# Shaping a minibinder against BsaA

Our target was BsaA, a glutathione peroxidase homolog from Staphylococcus epidermidis. The site lay almost entirely in loops, where a tryptophan and a phenylalanine joined leucines, polar amides and an aspartate. Every structure and outcome here was computed, and none was measured at the bench.

Here is the target: MSIYDIAVENYDGSTYLLKRYKGKVLIIVNTATNCTLNDQFNKLEMLYKKYHKYGLEILSFPCNDFNNQEPGLIKDIYRVYKYKFGITFPIHAKINVNGEHEHPLYTLLKCKQPGLFGSQIKWNFTKFVVDQQGNIVKRFLPCDNPNQMEKLIRQLLK

And here is the starting binder, a helical protein of 68 residues: QADFAARAEEILRYYSLFADILRDNRGDSRADRRRRRRERRDARRQLDDLRAYARRYLPDLAEFLFGQ

Folding the sequences together gives this model.
């Protein structure tokens, strides 16, 4: 199964297939506004502003699976992303990343980049990088600084 | 042995993350303290899982991180 065959839902309820991003480098990240790691929003936005024009997309998926840190209605969550954290990259509907109701996107991501200590997502701000051909090339741990992603992003964007 | 070293490195990265969460005592507000209590509980659960995995597959590392 190609990542481009997967449908995702925007914050506003509209759906689309990830194939619209064919030819782009993608960062896919499960996020939460109430997480101790939320300083990574700013670092991700800086990376987006720097590389979006060269073909980088950052796809954020609000996720309440860890510590109940993304509660509430998606429209309230969207407002926090936009106005508190200044996020300009795409924001999606809340999803589950583990368990019976995990989104098919995360089933594929975990299959292709399972990590070495089991495939389950361990915390908020787990990041996956997808190349311009739809290959899921790397999984970054929650503690990995977004600056570590920049070298790989530059290599992929040429 | 390359698989062994890579596994050990990933375990150390997760150990460091969850240990830092447990050591984090910042927070002035009641909401911050409530959030940290939930995070600490789940970080302890994650460290228990990590310990169980390391003891099974990487016992020397488990002794180093979780033993004396």
């Amino acid at each position: 199964m190609s990542i481009y065959d997967i449908a995702v839902e925007n914050y506003d309820g509209s759906t689309y297939l990830l194939k619209r991003y064919k030819g782009k480098v993608l960062i896919i990240v499960n996020t939460a506004t109430n997480c101790t790691l939320n300083d990574q929003f700013n670092k991700l936005e800086m990376l987006y502003k720097k590389y979006h024009k060269y073909g980088l997309e950052i796809l954020s998926f609000p996720c309440n699976d860890f510590n109940n840190q993304e509660p509430g209605l998606i429209k309230d969550i969207y407002r926090v992303y936009k106005y508190k954290f200044g996020i300009t990259f795409p924001i999606h509907a809340k999803i589950n990343v583990n368990g019976e109701h995990e989104h098919p996107l995360y089933t594929l991501l975990k299959c292709k980049q399972p990590g070495l200590f089991g495939s389950q997502i361990k915390w908020n701000f787990t990041k996956f990088v997808v190349d311009q051909q739809g290959n899921i090339v790397k999984r970054f741990l929650p503690c990995d600084n977004p600056n570590q992603m920049e070298k790989l992003i530059r290599q992929l964007l040429k | 042995q390359a698989d062994f070293a890579a596994r050990a490195e990933e375990i150390l990265r997760y150990y460091s993350l969850f240990a830092d969460i447990l050591r984090d005592n910042r927070g002035d507000s009641r909401a911050d303290r409530r959030r940290r209590r939930r995070e600490r509980r789940d970080a302890r659960r994650q460290l228990d899982d990590l310990r169980a995995y390391a003891r099974r597959y990487l016992p020397d590392l488990a002794e180093f991180l979780f033993g004396q």

Each mutant was made from the best design up to that point, which I'll call the parent. Substitutions are always in the binder, and I'll say when a residue belongs to the target.

## A31R, R35F and R38Q

Relative to the starting design, A31R, R35F and R38Q made the predicted interaction slightly stronger. On helix 2, R31 brushed the target's N34 and P71, where alanine had made no lasting contact. F35 kept arginine's contact with target N34 and added Q69, while Q38 rested against target N67 without the old backbone hydrogen bond. A flat ring may have suited those amides, but the credit could not be divided. All three were carried forward.

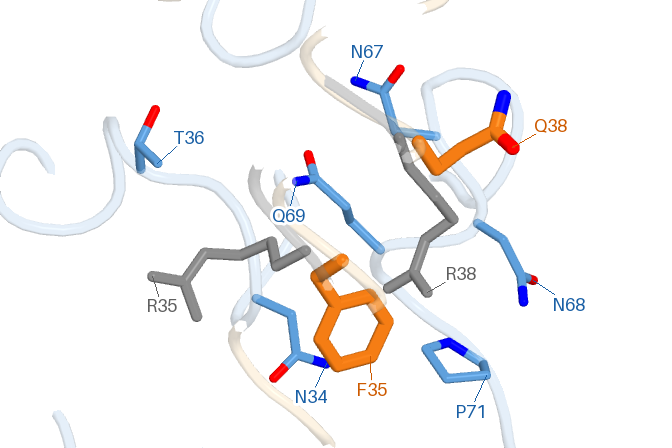
R35F and R38Q, old side chains in gray and new in orange, with target N34, N67, Q69 and P71 in blue. Throughout, dashed lines are the polar contacts of just the one model drawn; the discussion ignores those that don't recur across predictions.

## R13K and Y14L

The R13K, Y14L mutant was expected to bind more weakly than the parent. On helix 1, lysine preserved the salt bridge to target D144. Tyrosine had spanned the target's F117, K122, L141 and P142, whereas leucine reached only F117 and L141. Losing that broad ring seemed the likelier cause.

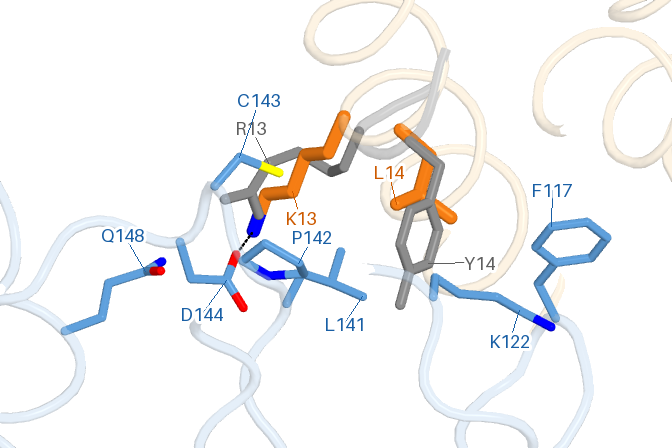
R13K and Y14L with target F117, K122, L141, P142 and D144.

## R40K and D42G

With R40K and D42G, predicted affinity increased greatly. Neither residue at position 40 of helix 2 held a steady contact. D42 had lain against the target's N67 and W123, which glycine only grazed. Perhaps removing a carboxylate beside the tryptophan spared the cost of stripping away its water, though neither substitution was tested alone. This mutant became the parent.

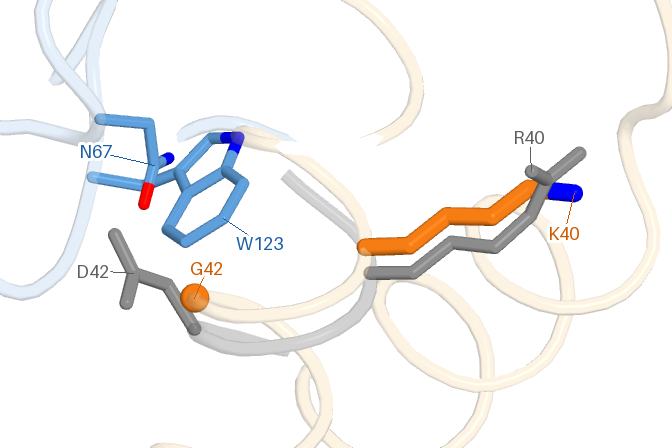
D42G and R40K with target N67 and W123.

## F35P and Y53F

The F35P, Y53F mutant was predicted to bind about as well as the parent. F35 had by now engaged the target's N34, Q69 and P71, its backbone hydrogen bonding to Q69, and proline gave all that up. Further along helix 2, F53 met target F117 as tyrosine had. The parent stayed, as it did after any tie.

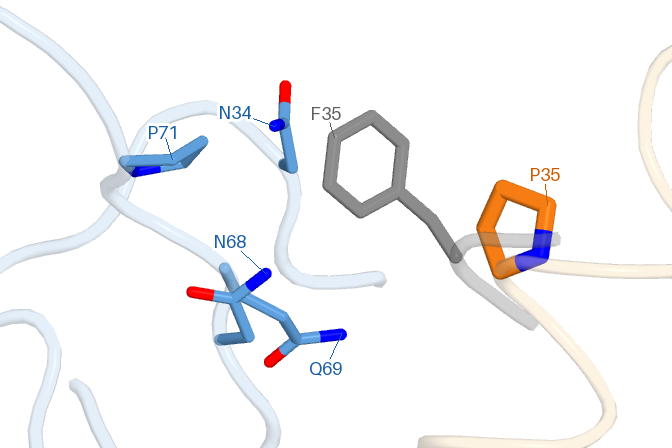
F35P with target N34, Q69 and P71.

## Y14F, R26L and F35Y

Y14F, R26L and F35Y made the modelled interaction neither stronger nor weaker. Both aromatic positions kept their partners, suggesting that a hydroxyl mattered little at either. In a binder loop, L26 settled against target T36, which arginine had only skimmed.

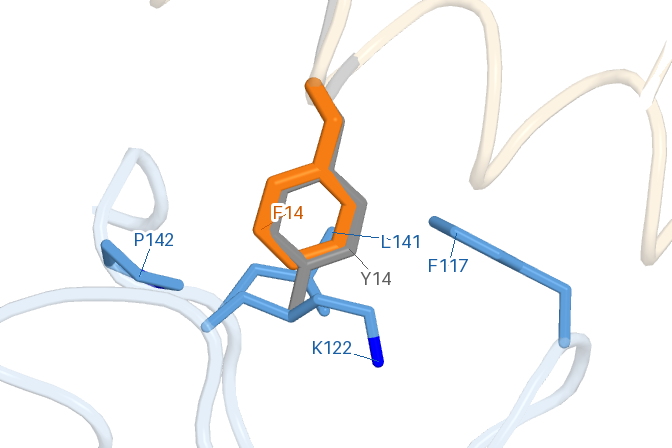
Y14F with target F117, K122, L141 and P142.

## I11T

The I11T mutant was expected to bind just as tightly as the parent. Threonine lost isoleucine's contact from helix 1 to target F117. New hydrogen bonds elsewhere, from binder R7 and R36, may have compensated.

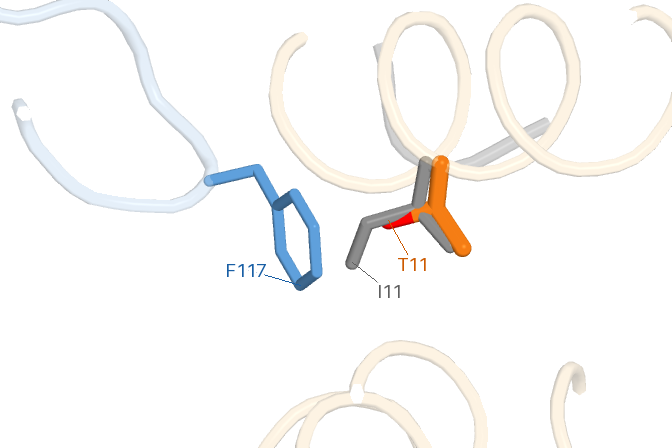
I11T with target F117.

## I11V, F35D and E63R

With I11V, F35D and E63R, computed affinity stayed put. Valine lost touch with target F117, aspartate gave up the contacts of F35, and position 63, on helix 3, had no steady partner either way. Binder R7, Q38 and Y53 gained hydrogen bonds to the target's backbone, possibly offsetting the losses.

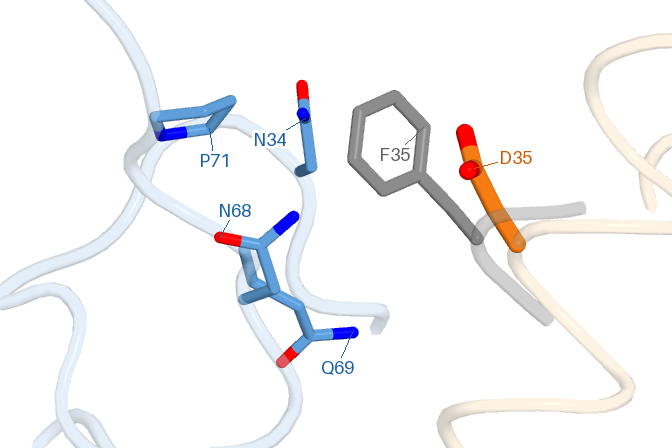
F35D with target N34, Q69 and P71.

## I11L and F35S

The I11L, F35S mutant was predicted to bind less avidly than the parent. Leucine scarcely reached target F117, and serine kept only faint contact with target N34 and Q69. Yet similar losses had been tolerated before, so the contacts did not settle the cause.

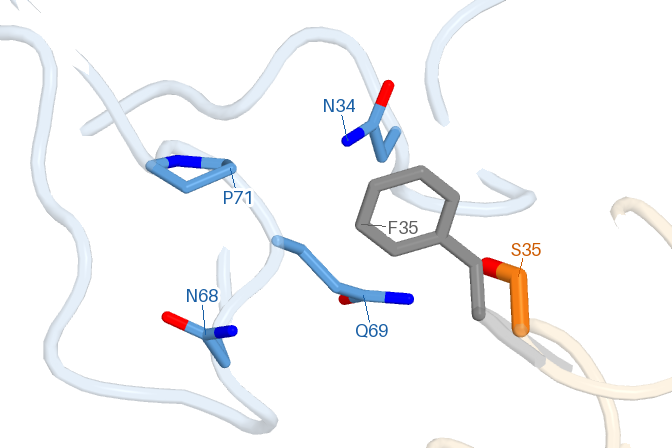
F35S with target N34, Q69 and P71.

## I11V

On its own, I11V made the predicted interaction weaker. The shorter side chain lost target F117, and binder F35 slipped from target N34 and Q69. Remember, though, that threonine also lost the F117 contact, and that valine was tolerated in company. That missing contact alone could not explain this result.

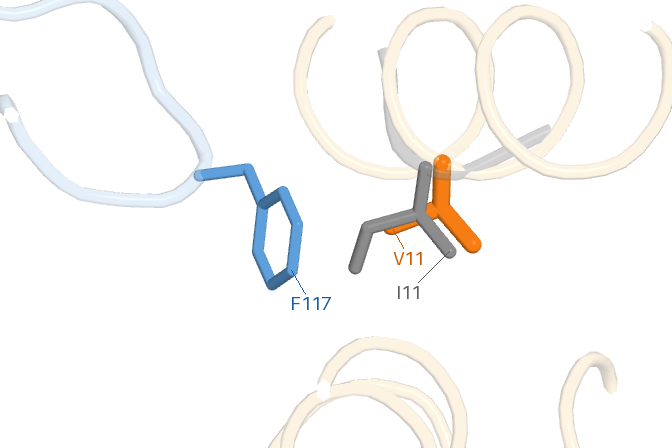
I11V with target F117.

## Q46Y

The Q46Y mutant was expected to bind more weakly than the parent. From helix 2, glutamine had leaned on target W123 and hydrogen bonded to the backbone of target K122. Tyrosine kept the first contact and lost the second, suggesting that a well-placed amide was worth more here than extra bulk.

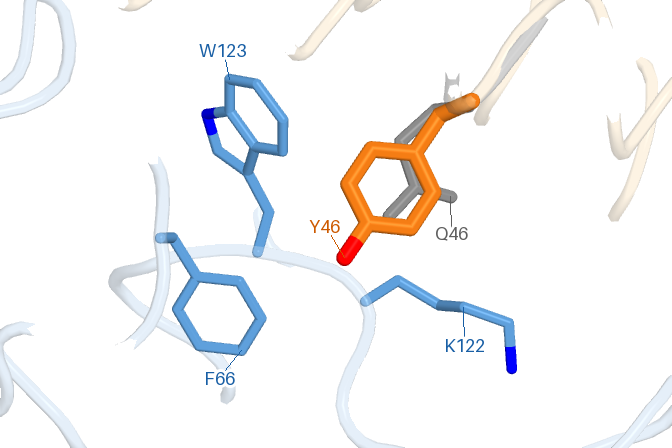
Q46Y with target F66, K122 and W123.

## F35N

With F35N, predicted affinity held level. Asparagine replaced the ring's contacts with hydrogen bonds to the target's Q69 and the backbone of its N34. This polar patch apparently accepted either kind of partner.

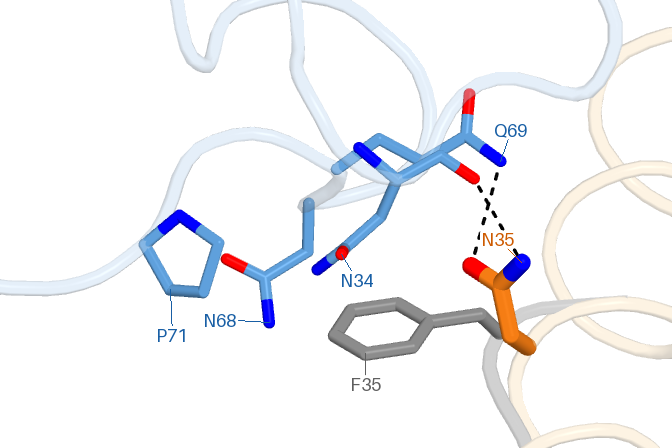
F35N with target N34, Q69 and P71.

## R26N, F35T and L50V

The R26N, F35T, L50V mutant was modelled as binding about as well as the parent. N26 dropped a marginal contact with target T36, and T35 only brushed target N34 and Q69. On helix 2, V50 still reached target F117, so a smaller hydrophobic side chain seemed sufficient.

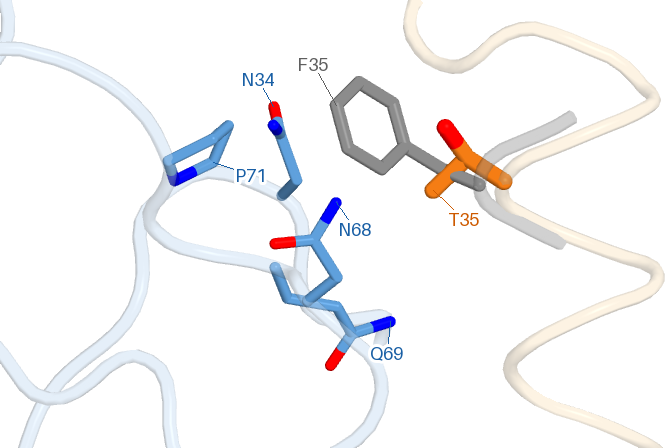
F35T with target N34, Q69 and P71.

## E39T and R45W

Together, E39T and R45W made the predicted interaction far weaker. On helix 2, E39 had hydrogen bonded to both the backbone and side chain of target T36. Threonine stayed against target W123 but bonded to target Q69 instead. W45 lost arginine's light touch on target N67. I suspect that threonine was too short to replace glutamate's grip, though the bulky tryptophan may share the blame.

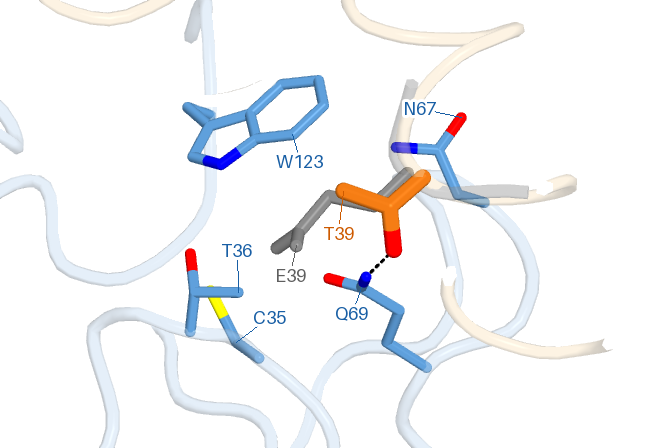
E39T with target T36, Q69 and W123.

## R13N and R31Q

The R13N, R31Q mutant was expected to bind much more weakly than the parent. Short, neutral N13 kept target L141 but lost the target's C143 and the salt bridge to its D144. Q31 lost a hydrogen bond to target N34. Because that bond had also vanished in several tied mutants, position 13 was the stronger suspect.

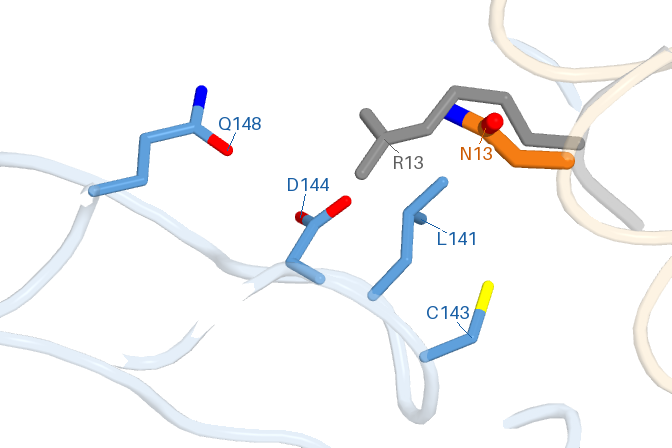
R13N with target L141, C143 and D144.

## F35L

With F35L, computed affinity was essentially unchanged. Leucine retained target N34 while letting go of Q69 and P71, another sign that the ring's wider reach was dispensable.

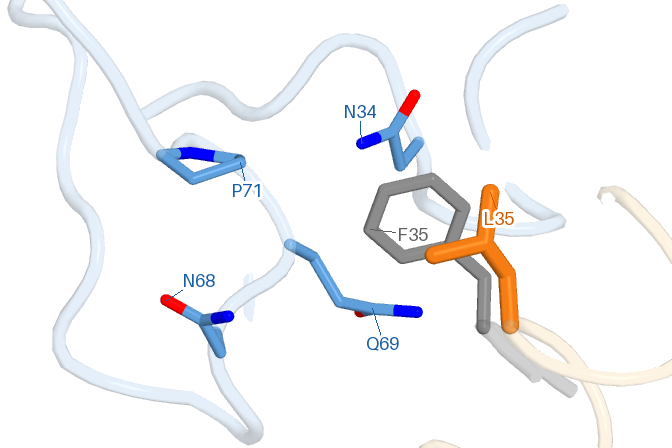
F35L with target N34, Q69 and P71.

## R7F

The R7F mutant was predicted to bind about as avidly as the parent. On helix 1, both side chains lay against target L116. Arginine presumably served there through its hydrocarbon stem, for which a ring could stand in.

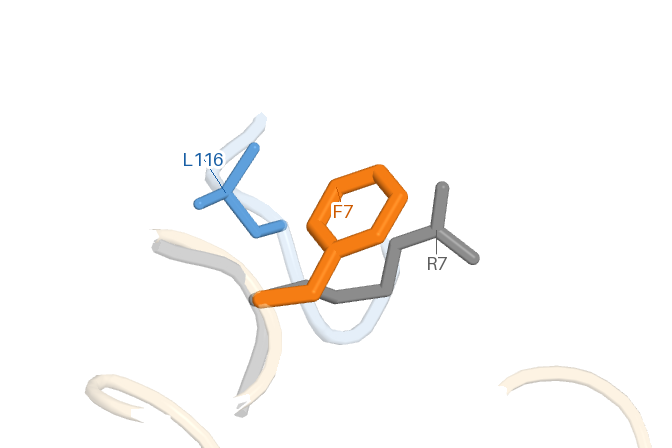
R7F with target L116.

## Q38T

Q38T probably made the modelled interaction weaker. Threonine still met target N67, but binder F35 lost target P71, and binder R36 lost its bond to the backbone of target N34. A beta-branched residue, less comfortable in a helix, may have nudged its neighbours.

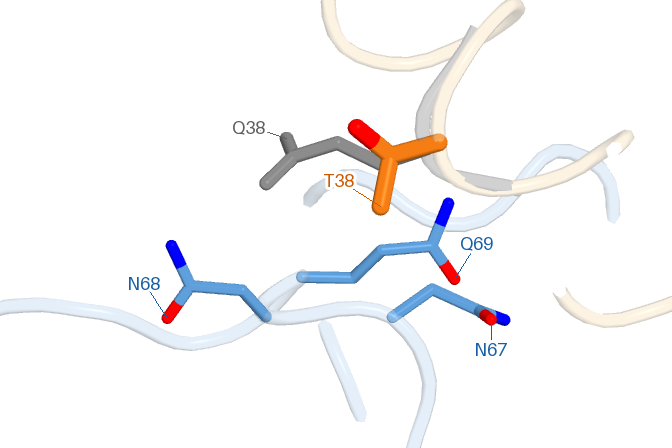
Q38T with target N67, N68 and Q69.

## Y53F

The Y53F mutant was expected to bind slightly more tightly than the parent. Either ring rested on target F117, while binder I11 lost its contact there. Dropping the hydroxyl may have suited this greasy patch, although no new contact explained the gain, and the earlier pairing with F35P had only tied. The substitution was kept.

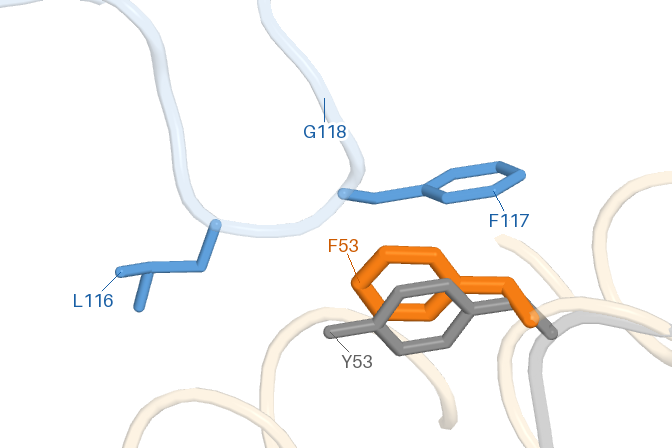
Y53F with target L116, F117 and G118.

## A31R, R35F, R38Q, R40K, D42G and Y53F together

These six substitutions gave the best design overall, with a confidently modelled interface and far better predicted binding than the start.

Here is its sequence: QADFAARAEEILRYYSLFADILRDNRGDSRRDRRFRRQEKRGARRQLDDLRAFARRYLPDLAEFLFGQ

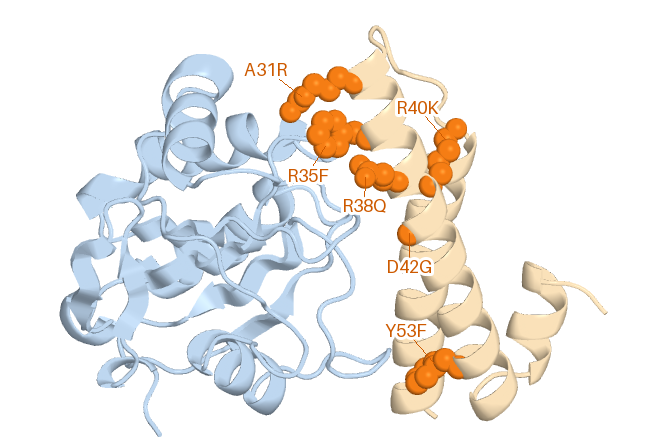
The whole final complex, target in pale blue and binder in pale orange, with side chains that differ from the start as orange spheres.

So what did this target want? On the binder's first helix, the predictions favored a long, positive side chain at 13, facing target D144, and an aromatic ring at 14, spanning the target's F117, K122, L141 and P142. On the second, they favored glutamate at 39 for target T36 and glutamine at 46 for the backbone of target K122, both also touching target W123. They favored hydrophobic residues at 50 and 53 against target F117, with phenylalanine slightly ahead at 53, and apparently glycine over aspartate at 42. The readings at 13, 14, 39, 42 and 50 rested on combined substitutions.

Position 35 accepted varied chemistry, and 7 took a ring as readily as arginine, while isoleucine remained a safe choice at 11. The predictions argued against tyrosine at 46, probably threonine at 38, and above all the combinations that cost the binder its salt bridge at 13 or its glutamate's hydrogen bonds at 39.